Q: What is the target, and where does the binder sit?

A: It is the C-terminal domain of a TetR-type transcriptional regulator from Acinetobacter. The site spans several helices and nearby loops, mixing hydrophobic and polar side chains. Structures and outcomes here are computed, so every statement about binding is a prediction from a modeled interface.

Q: The target sequence is: MFITSFEEQNITYRSCSNLRIHLFQTLINFQRHIVLPQNAAFLRLILEQAQRNPALADYIIEQGPKHIQCSISNALTQAHDAGLINCPRPDFSAQFYFGIIRELEWRILMNMKVDEDEQETINYIHYCVDRFLDGHQ

The starting binder, a 65-residue minibinder and our first baseline, is: MKLTEEEAYKELEKLAKELKKAIEEKDSDKILKTLKSISKILREYFGNFPGFYSIIDVFYEFSNN

Backbone model:
């Protein structure tokens, strides 16, 4: 059995459509993962333990937020260098993109009722990715 | 010596059970140690590191599905 959530794809972006698909799919995969109640509960418990253990907190930051932002920043840099987008600050753009992940995470960790309408969440993700790319023309 | 894919899955199952026990005991040092071990196997045998949330998937697939 392939564990598809274990795969991190190194994508060389040859078109804006490939970049859009990657940005969209990253958010969809994150959303589908975090809406599972046991996954949200696991994350809350680990974050609680991290308050008491700085090494655990550093590990979570390095393996989660920092890793995702670096991966997105590298993808945006490649797309910019290829002339596919206008992204003079890939670091800031990656932080901006990560704000979408924070919104999705916040909805789940703080209020489980917002995940009841999966199609509207998918529509929101499309909207966010489209606005993000519109800002990089 | 590099593990086979089957050996890697068996080791992930063992580590997921250890992680479950560490969580029940609220042993944050053991949680960290076990997370690092899972992350290492994921990087070495399943390609690029998939991030912290993929470790959660391993935990639930192999410890209490």
């Amino acid at each position: 059995m392939f564990i598809t959530s274990f795969e991190e794809q190194n994508i060389t972006y040859r078109s804006c459509s490939n970049l859009r698909i990657h940005l969209f799919q990253t958010l969809i995969n994150f959303q589908r993962h975090i809406v599972l109640p046991q996954n949200a509960a696991f994350l809350r418990l680990i974050l609680e333990q991290a308050q008491r253990n700085p090494a655990l907190a550093d590990y979570i930051i390095e393996q989660g937020p920092k890793h995702i932002q670096c991966s997105i920043s590298n993808a945006l840099t490649q797309a910019h260098d290829a002339g596919l987008i206008n992204c003079p600050r890939p670091d800031f753009s990656a932080q901006f993109y990560f704000g979408i992940i924070r919104e999705l995470e916040w909805r789940i960790l703080m209020n489980m009722k917002v995940d009841e309408d999966e199609q509207e969440t998918i529509n929101y993700i499309h909207y966010c990715v489209d606005r993000f790319l519109d800002g990089h023309q | 010596m590099k593990l086979t894919e089957e050996e890697a899955y068996k080791e992930l199952e063992k580590l997921a059970k250890e992680l479950k026990k560490a969580i029940e005991e609220k042993d944050s040092d053991k949680i960290l140690k076990t997370l690092k071990s899972i992350s290492k196997i994921l990087r070495e045998y399943f390609g690029n590191f998939p991030g912290f949330y993929s470790i959660i998937d391993v935990f639930y697939e192999f410890s209490n599905n």

What happens with Y to I at position 53 and Y to L at position 60?

A: The pair is disfavored by the calculation. In the baseline's third helix, Y53 touches target F30 and H33 and hydrogen-bonds to E105, while Y60 meets target F42 and bonds to Q38's backbone. Neither replacement has a hydroxyl, but the design has no reliable pose, and neither edit can be singled out.

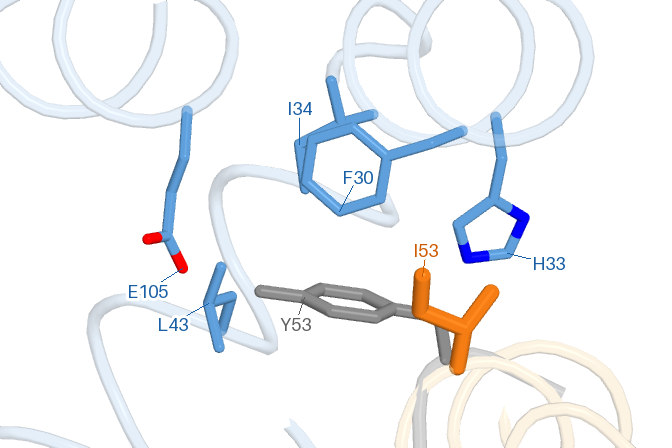
Y to I at position 53 near target F30, H33 and E105, with the old side chain gray, the new orange and the target blue. These views use one predicted model apiece and draw its polar contacts as dashes; the text counts only contacts that most of the models share.

Q: What about L to V at position 35?

A: The calculation disfavors it. L35, in the binder's second helix, rests against target Y59. The new pose is uncertain, but valine may be too short to fill that space.

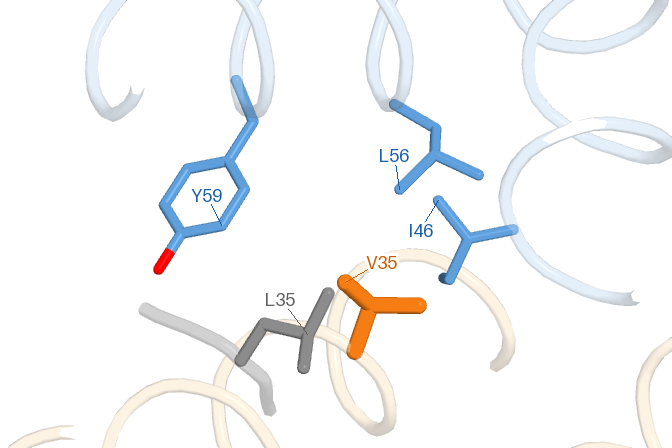
L to V at position 35 near target I46, L56 and Y59.

Q: And R to V at position 43 with P to L at position 50?

A: This design is disfavored and has no dependable pose. R43 in the second helix only grazes target Q63, as the loop residue P50 does target E7. Such faint contacts do not explain the result.

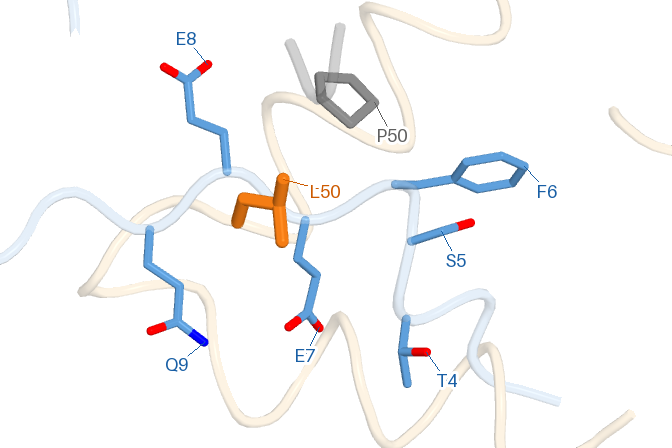
P to L at position 50, overlaid on the baseline pose near target F6 and E7.

Q: How do L to A at position 19 and F to H at position 52 fare?

A: They are disfavored, with no clear placement. L19, in the first helix, covers target F42, and F52, in the third, lies against target L43, I46 and Q63. Shrinking one and making the other polar may cost hydrophobic contact.

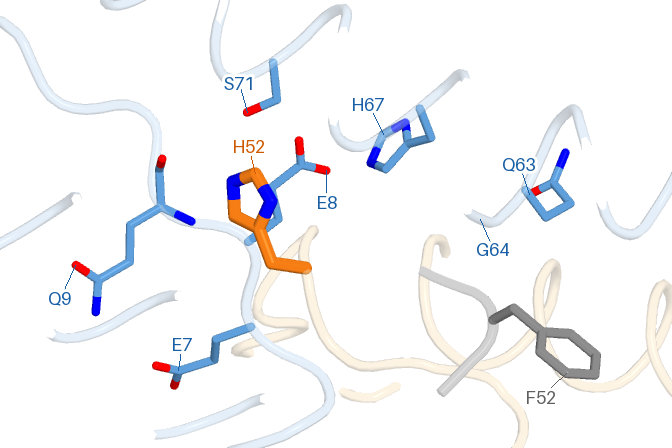
F to H at position 52, overlaid on the baseline pose near target Q63, G64 and H67.

Q: What does D to V at position 29 do?

A: The calculation is indifferent, so the baseline stays. D29, in the second helix, hydrogen-bonds to target N53, which valine merely brushes. That bond appears dispensable, though contacts also shift around binder F52 and Y53.

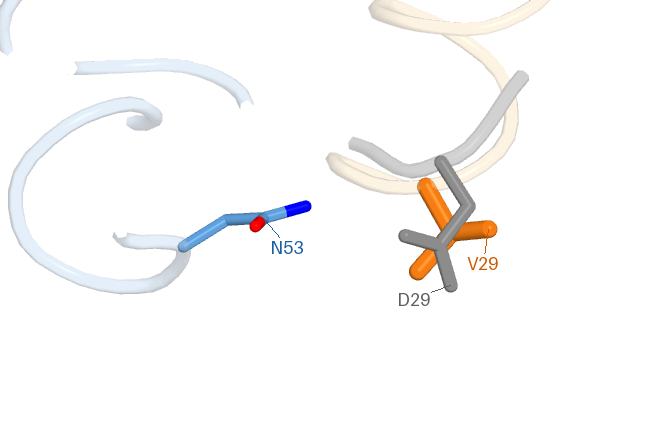
D to V at position 29 beside target N53.

Q: What of I to Y at position 31 and S to Y at position 54?

A: The calculation strongly disfavors them. Binder I31 nestles against target Q49 and L56, while S54 has no steady partner. Either large ring might crowd the interface, but no trustworthy pose shows this.

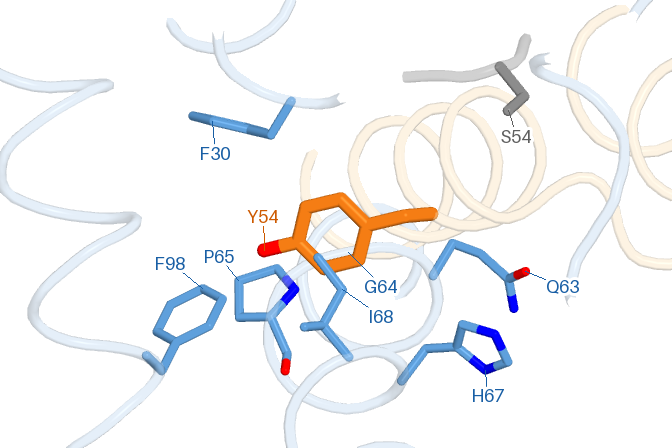
S to Y at position 54, overlaid on the baseline pose near target G64, H67 and I68.

Q: And Y to S at position 9 with Y to H at position 60?

A: Together they are disfavored, and their placement is unresolved. Y9, in the first helix, skims target M1 and F2, while Y60 engages target Q38 and F42. Which edit matters is unclear.

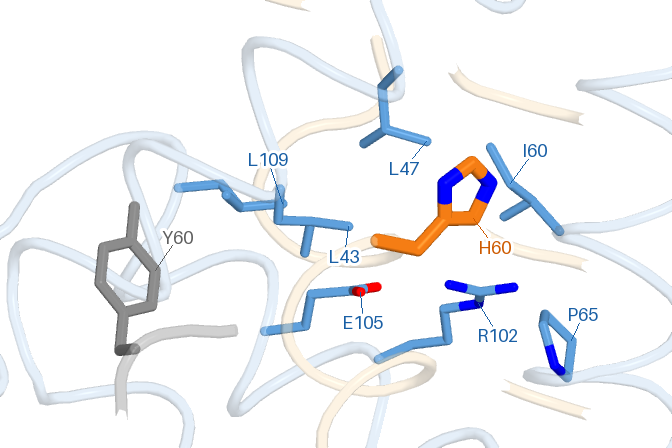
Y to H at position 60, overlaid on the baseline pose near target L43, R102 and E105.

Q: How about S to R at position 28 and F to Q at position 59?

A: This pair is heavily disfavored and yields no convincing pose. Binder S28 hydrogen-bonds to target N53, and binder F59 lies against target F42. Arginine may be too bulky for the first role, or glutamine too polar for the second.

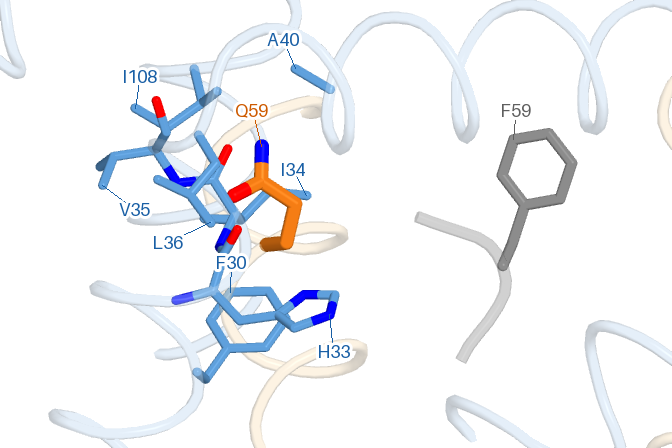
F to Q at position 59, overlaid on the baseline pose near target F30, H33 and I34.

Q: What about Y to N at position 60?

A: It is strongly favored by the calculation and becomes the baseline. Asparagine gives up target F42 and the bond to Q38's backbone, but still touches Q38 and gains a hydrogen bond to N39. Binder Y53 also trades target H33 for I68. A small amide seems to suit this polar edge, a role the earlier leucine and histidine may not fill, though both came with other edits.

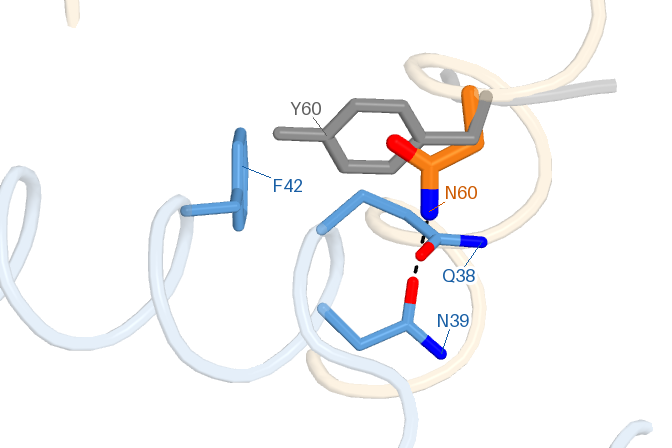
Y to N at position 60 beside target Q38, N39 and F42.

Q: What comes of D to L at position 27 and L to N at position 35?

A: They are strongly disfavored, leaving the pose in doubt. The loop residue D27 hardly reaches target Q49, whereas L35 leans on target Y59. Together with the valine result, this suggests position 35 needs leucine's hydrophobic reach, although the edit at 27 may contribute.

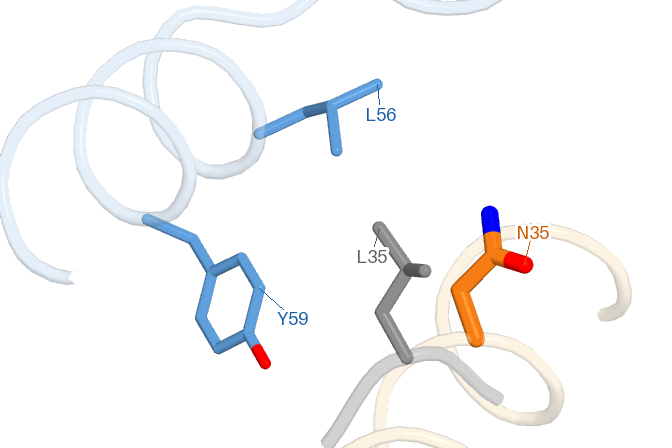
L to N at position 35, overlaid on the baseline pose near target L56 and Y59.

Q: And S to A at position 39 with N to D at position 48?

A: The calculation disfavors these by a wide margin and gives no firm pose. Alanine cannot keep binder S39's hydrogen bond to target Y59. The loop residue N48 grazes target E7, which could repel an aspartate. Either might be responsible.

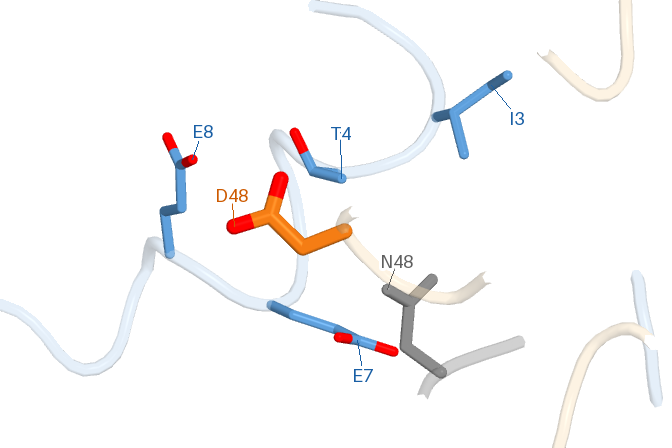
N to D at position 48, overlaid on the baseline pose near target E7 and E8.

Q: How do D to E at position 27 and F to M at position 52 compare?

A: They are disfavored. Binder E27 stays as marginal to target Q49 as D27 was. Relative to F52, methionine keeps target Q63, swaps I60 for F42 and adds a backbone bond to E7. Binder S39 loses its bond to target Y59, but with gains elsewhere the contacts offer no clear cause.

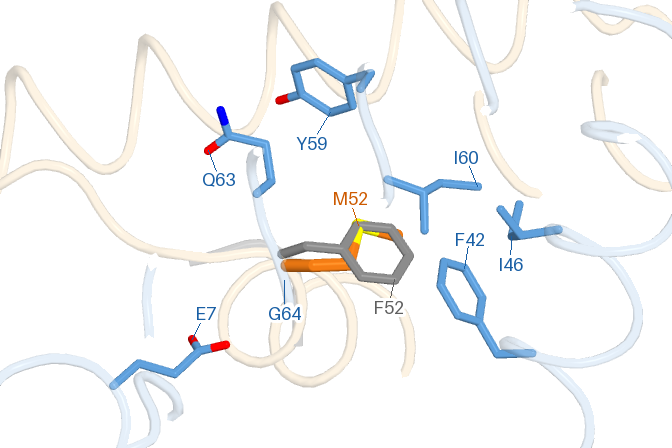
F to M at position 52 among target E7, F42, I60 and Q63.

Q: What about L to N at position 19 and I to R at position 23?

A: The calculation rates them about level with the baseline, which stays. In the first helix, N19 largely lets go of target F42, while R23 keeps isoleucine's contacts with target F42, L45 and I46. Arginine's long carbon stem can apparently stand in here.

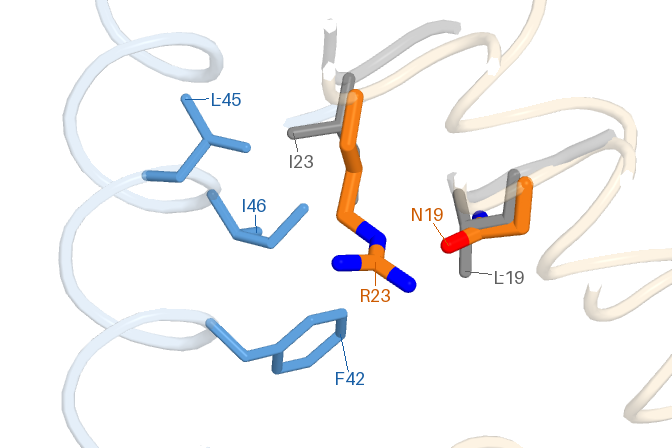
L to N at position 19 and I to R at position 23 beside target F42, L45 and I46.

Q: And F to L at position 52?

A: The calculation favors it, making this the baseline. Leucine leaves target I60 for I46 and G64, keeps Q63 and adds a backbone bond to E7. The backbones of binder F49 and Y53 gain bonds to target H67 and H33, though S39 loses its bond to target Y59. A compact, branched hydrophobe may seat better here than a ring or methionine.

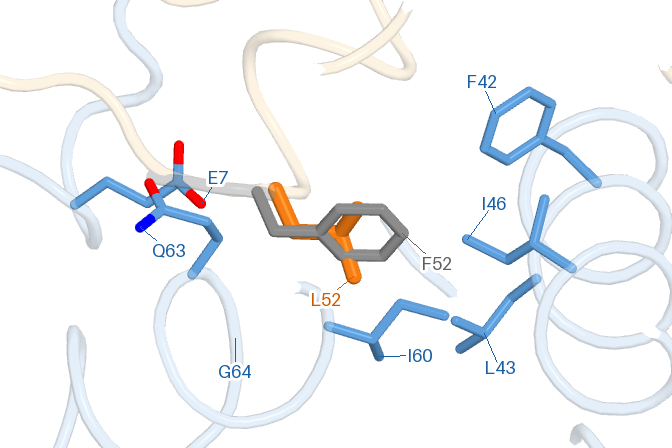
F to L at position 52 among target E7, I46, Q63 and G64.

Q: What does L to W at position 52 do?

A: It is sharply disfavored. Tryptophan adds target F42, L43 and I60 but loses G64. Backbone bonds disappear from binder positions 51, 52 and 53 to target E7, and from binder F49 to target H67. The large ring probably displaces this stretch, so broader contact need not mean better predicted binding.

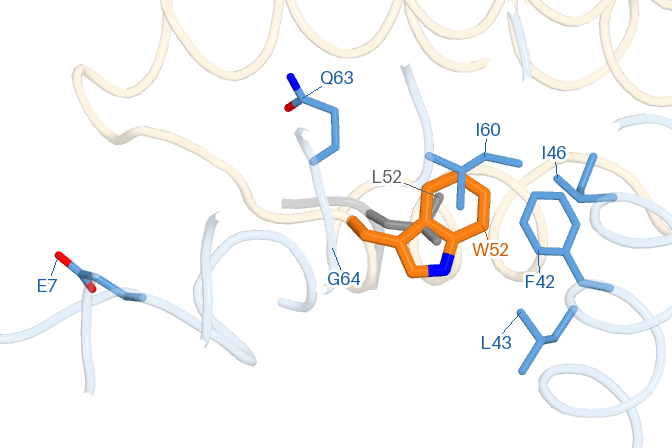
L to W at position 52 among target E7, F42, L43 and I60.

Q: How about N to I at position 48 with F to D at position 49?

A: These loop edits are favored by the calculation, and both join the baseline. Where N48 only brushed target I3 and N10, isoleucine settles against F2 and I3. Aspartate drops phenylalanine's packing with target Q63 and H67 but keeps the backbone bond to H67. Binder S39 also regains target Y59. The new hydrophobic contact plausibly helps, but neither edit is seen alone.

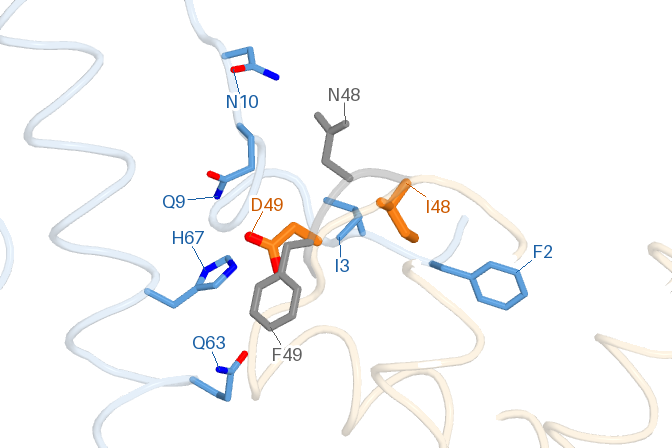
N to I at position 48 and F to D at position 49 near target F2, I3 and H67.

Q: And E to R at position 5?

A: The calculation strongly disfavors it. Neither side chain at this first-helix position steadily touches the target, yet binder F46 and I48 lose target F2, and S39 loses target Y59. The charge reversal may act indirectly, but the contacts do not show how.

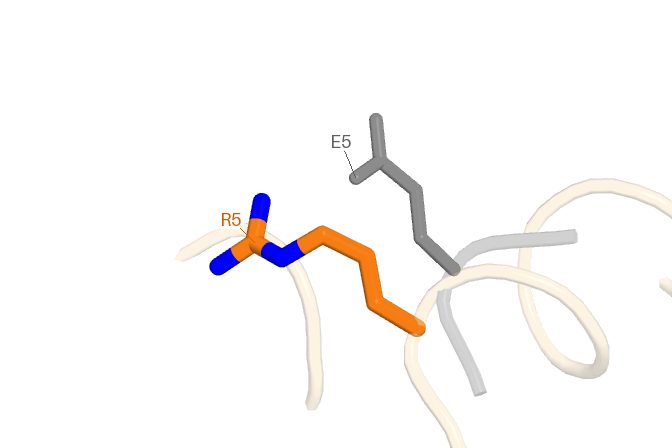
E to R at position 5, with no target residue close enough to draw.

Q: What about I to M at position 56?

A: It is disfavored. In the third helix, methionine keeps isoleucine's contacts with target H33, N39 and F42, but binder F46, I48 and S39 again lose their partners. Isoleucine's stiffer, branched shape may position the binder better.

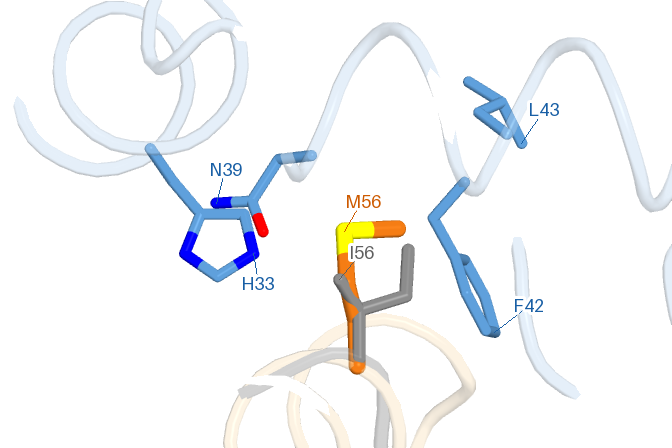
I to M at position 56 beside target H33, N39 and F42.

Q: Which design comes out best overall?

A: The one carrying I48, D49, L52 and N60. The calculation strongly favors it over the start and models its interface with confidence.

Its sequence is: MKLTEEEAYKELEKLAKELKKAIEEKDSDKILKTLKSISKILREYFGIDPGLYSIIDVFNEFSNN

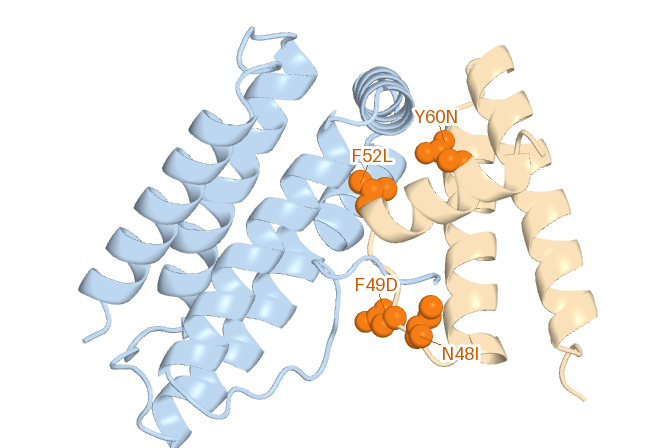
The final complex, with the target pale blue, the binder pale orange and the changed side chains as orange spheres.

Q: So what does this target want from a binder?

A: The predictions favor well-fitted hydrophobes at the center: leucine at binder position 52 against target I46, Q63 and G64, leucine at 35 against Y59, and isoleucine at 56 against H33, N39 and F42. At the edge, they favor asparagine at 60 bonding to target N39, and the I48 and D49 pair, with isoleucine covering target F2 and I3.

The best model also keeps binder I31 on target L56, F59 on F42 and Y53 bonded to E105, with backbone bonds from positions 51 to 54 to target E7, though their individual worth is untested. Positions 19, 23 and 29 appear more tolerant. The predictions argue against tryptophan at 52, shorter side chains at 35, methionine at 56 and arginine at 5, even though that position makes no steady contact with the target.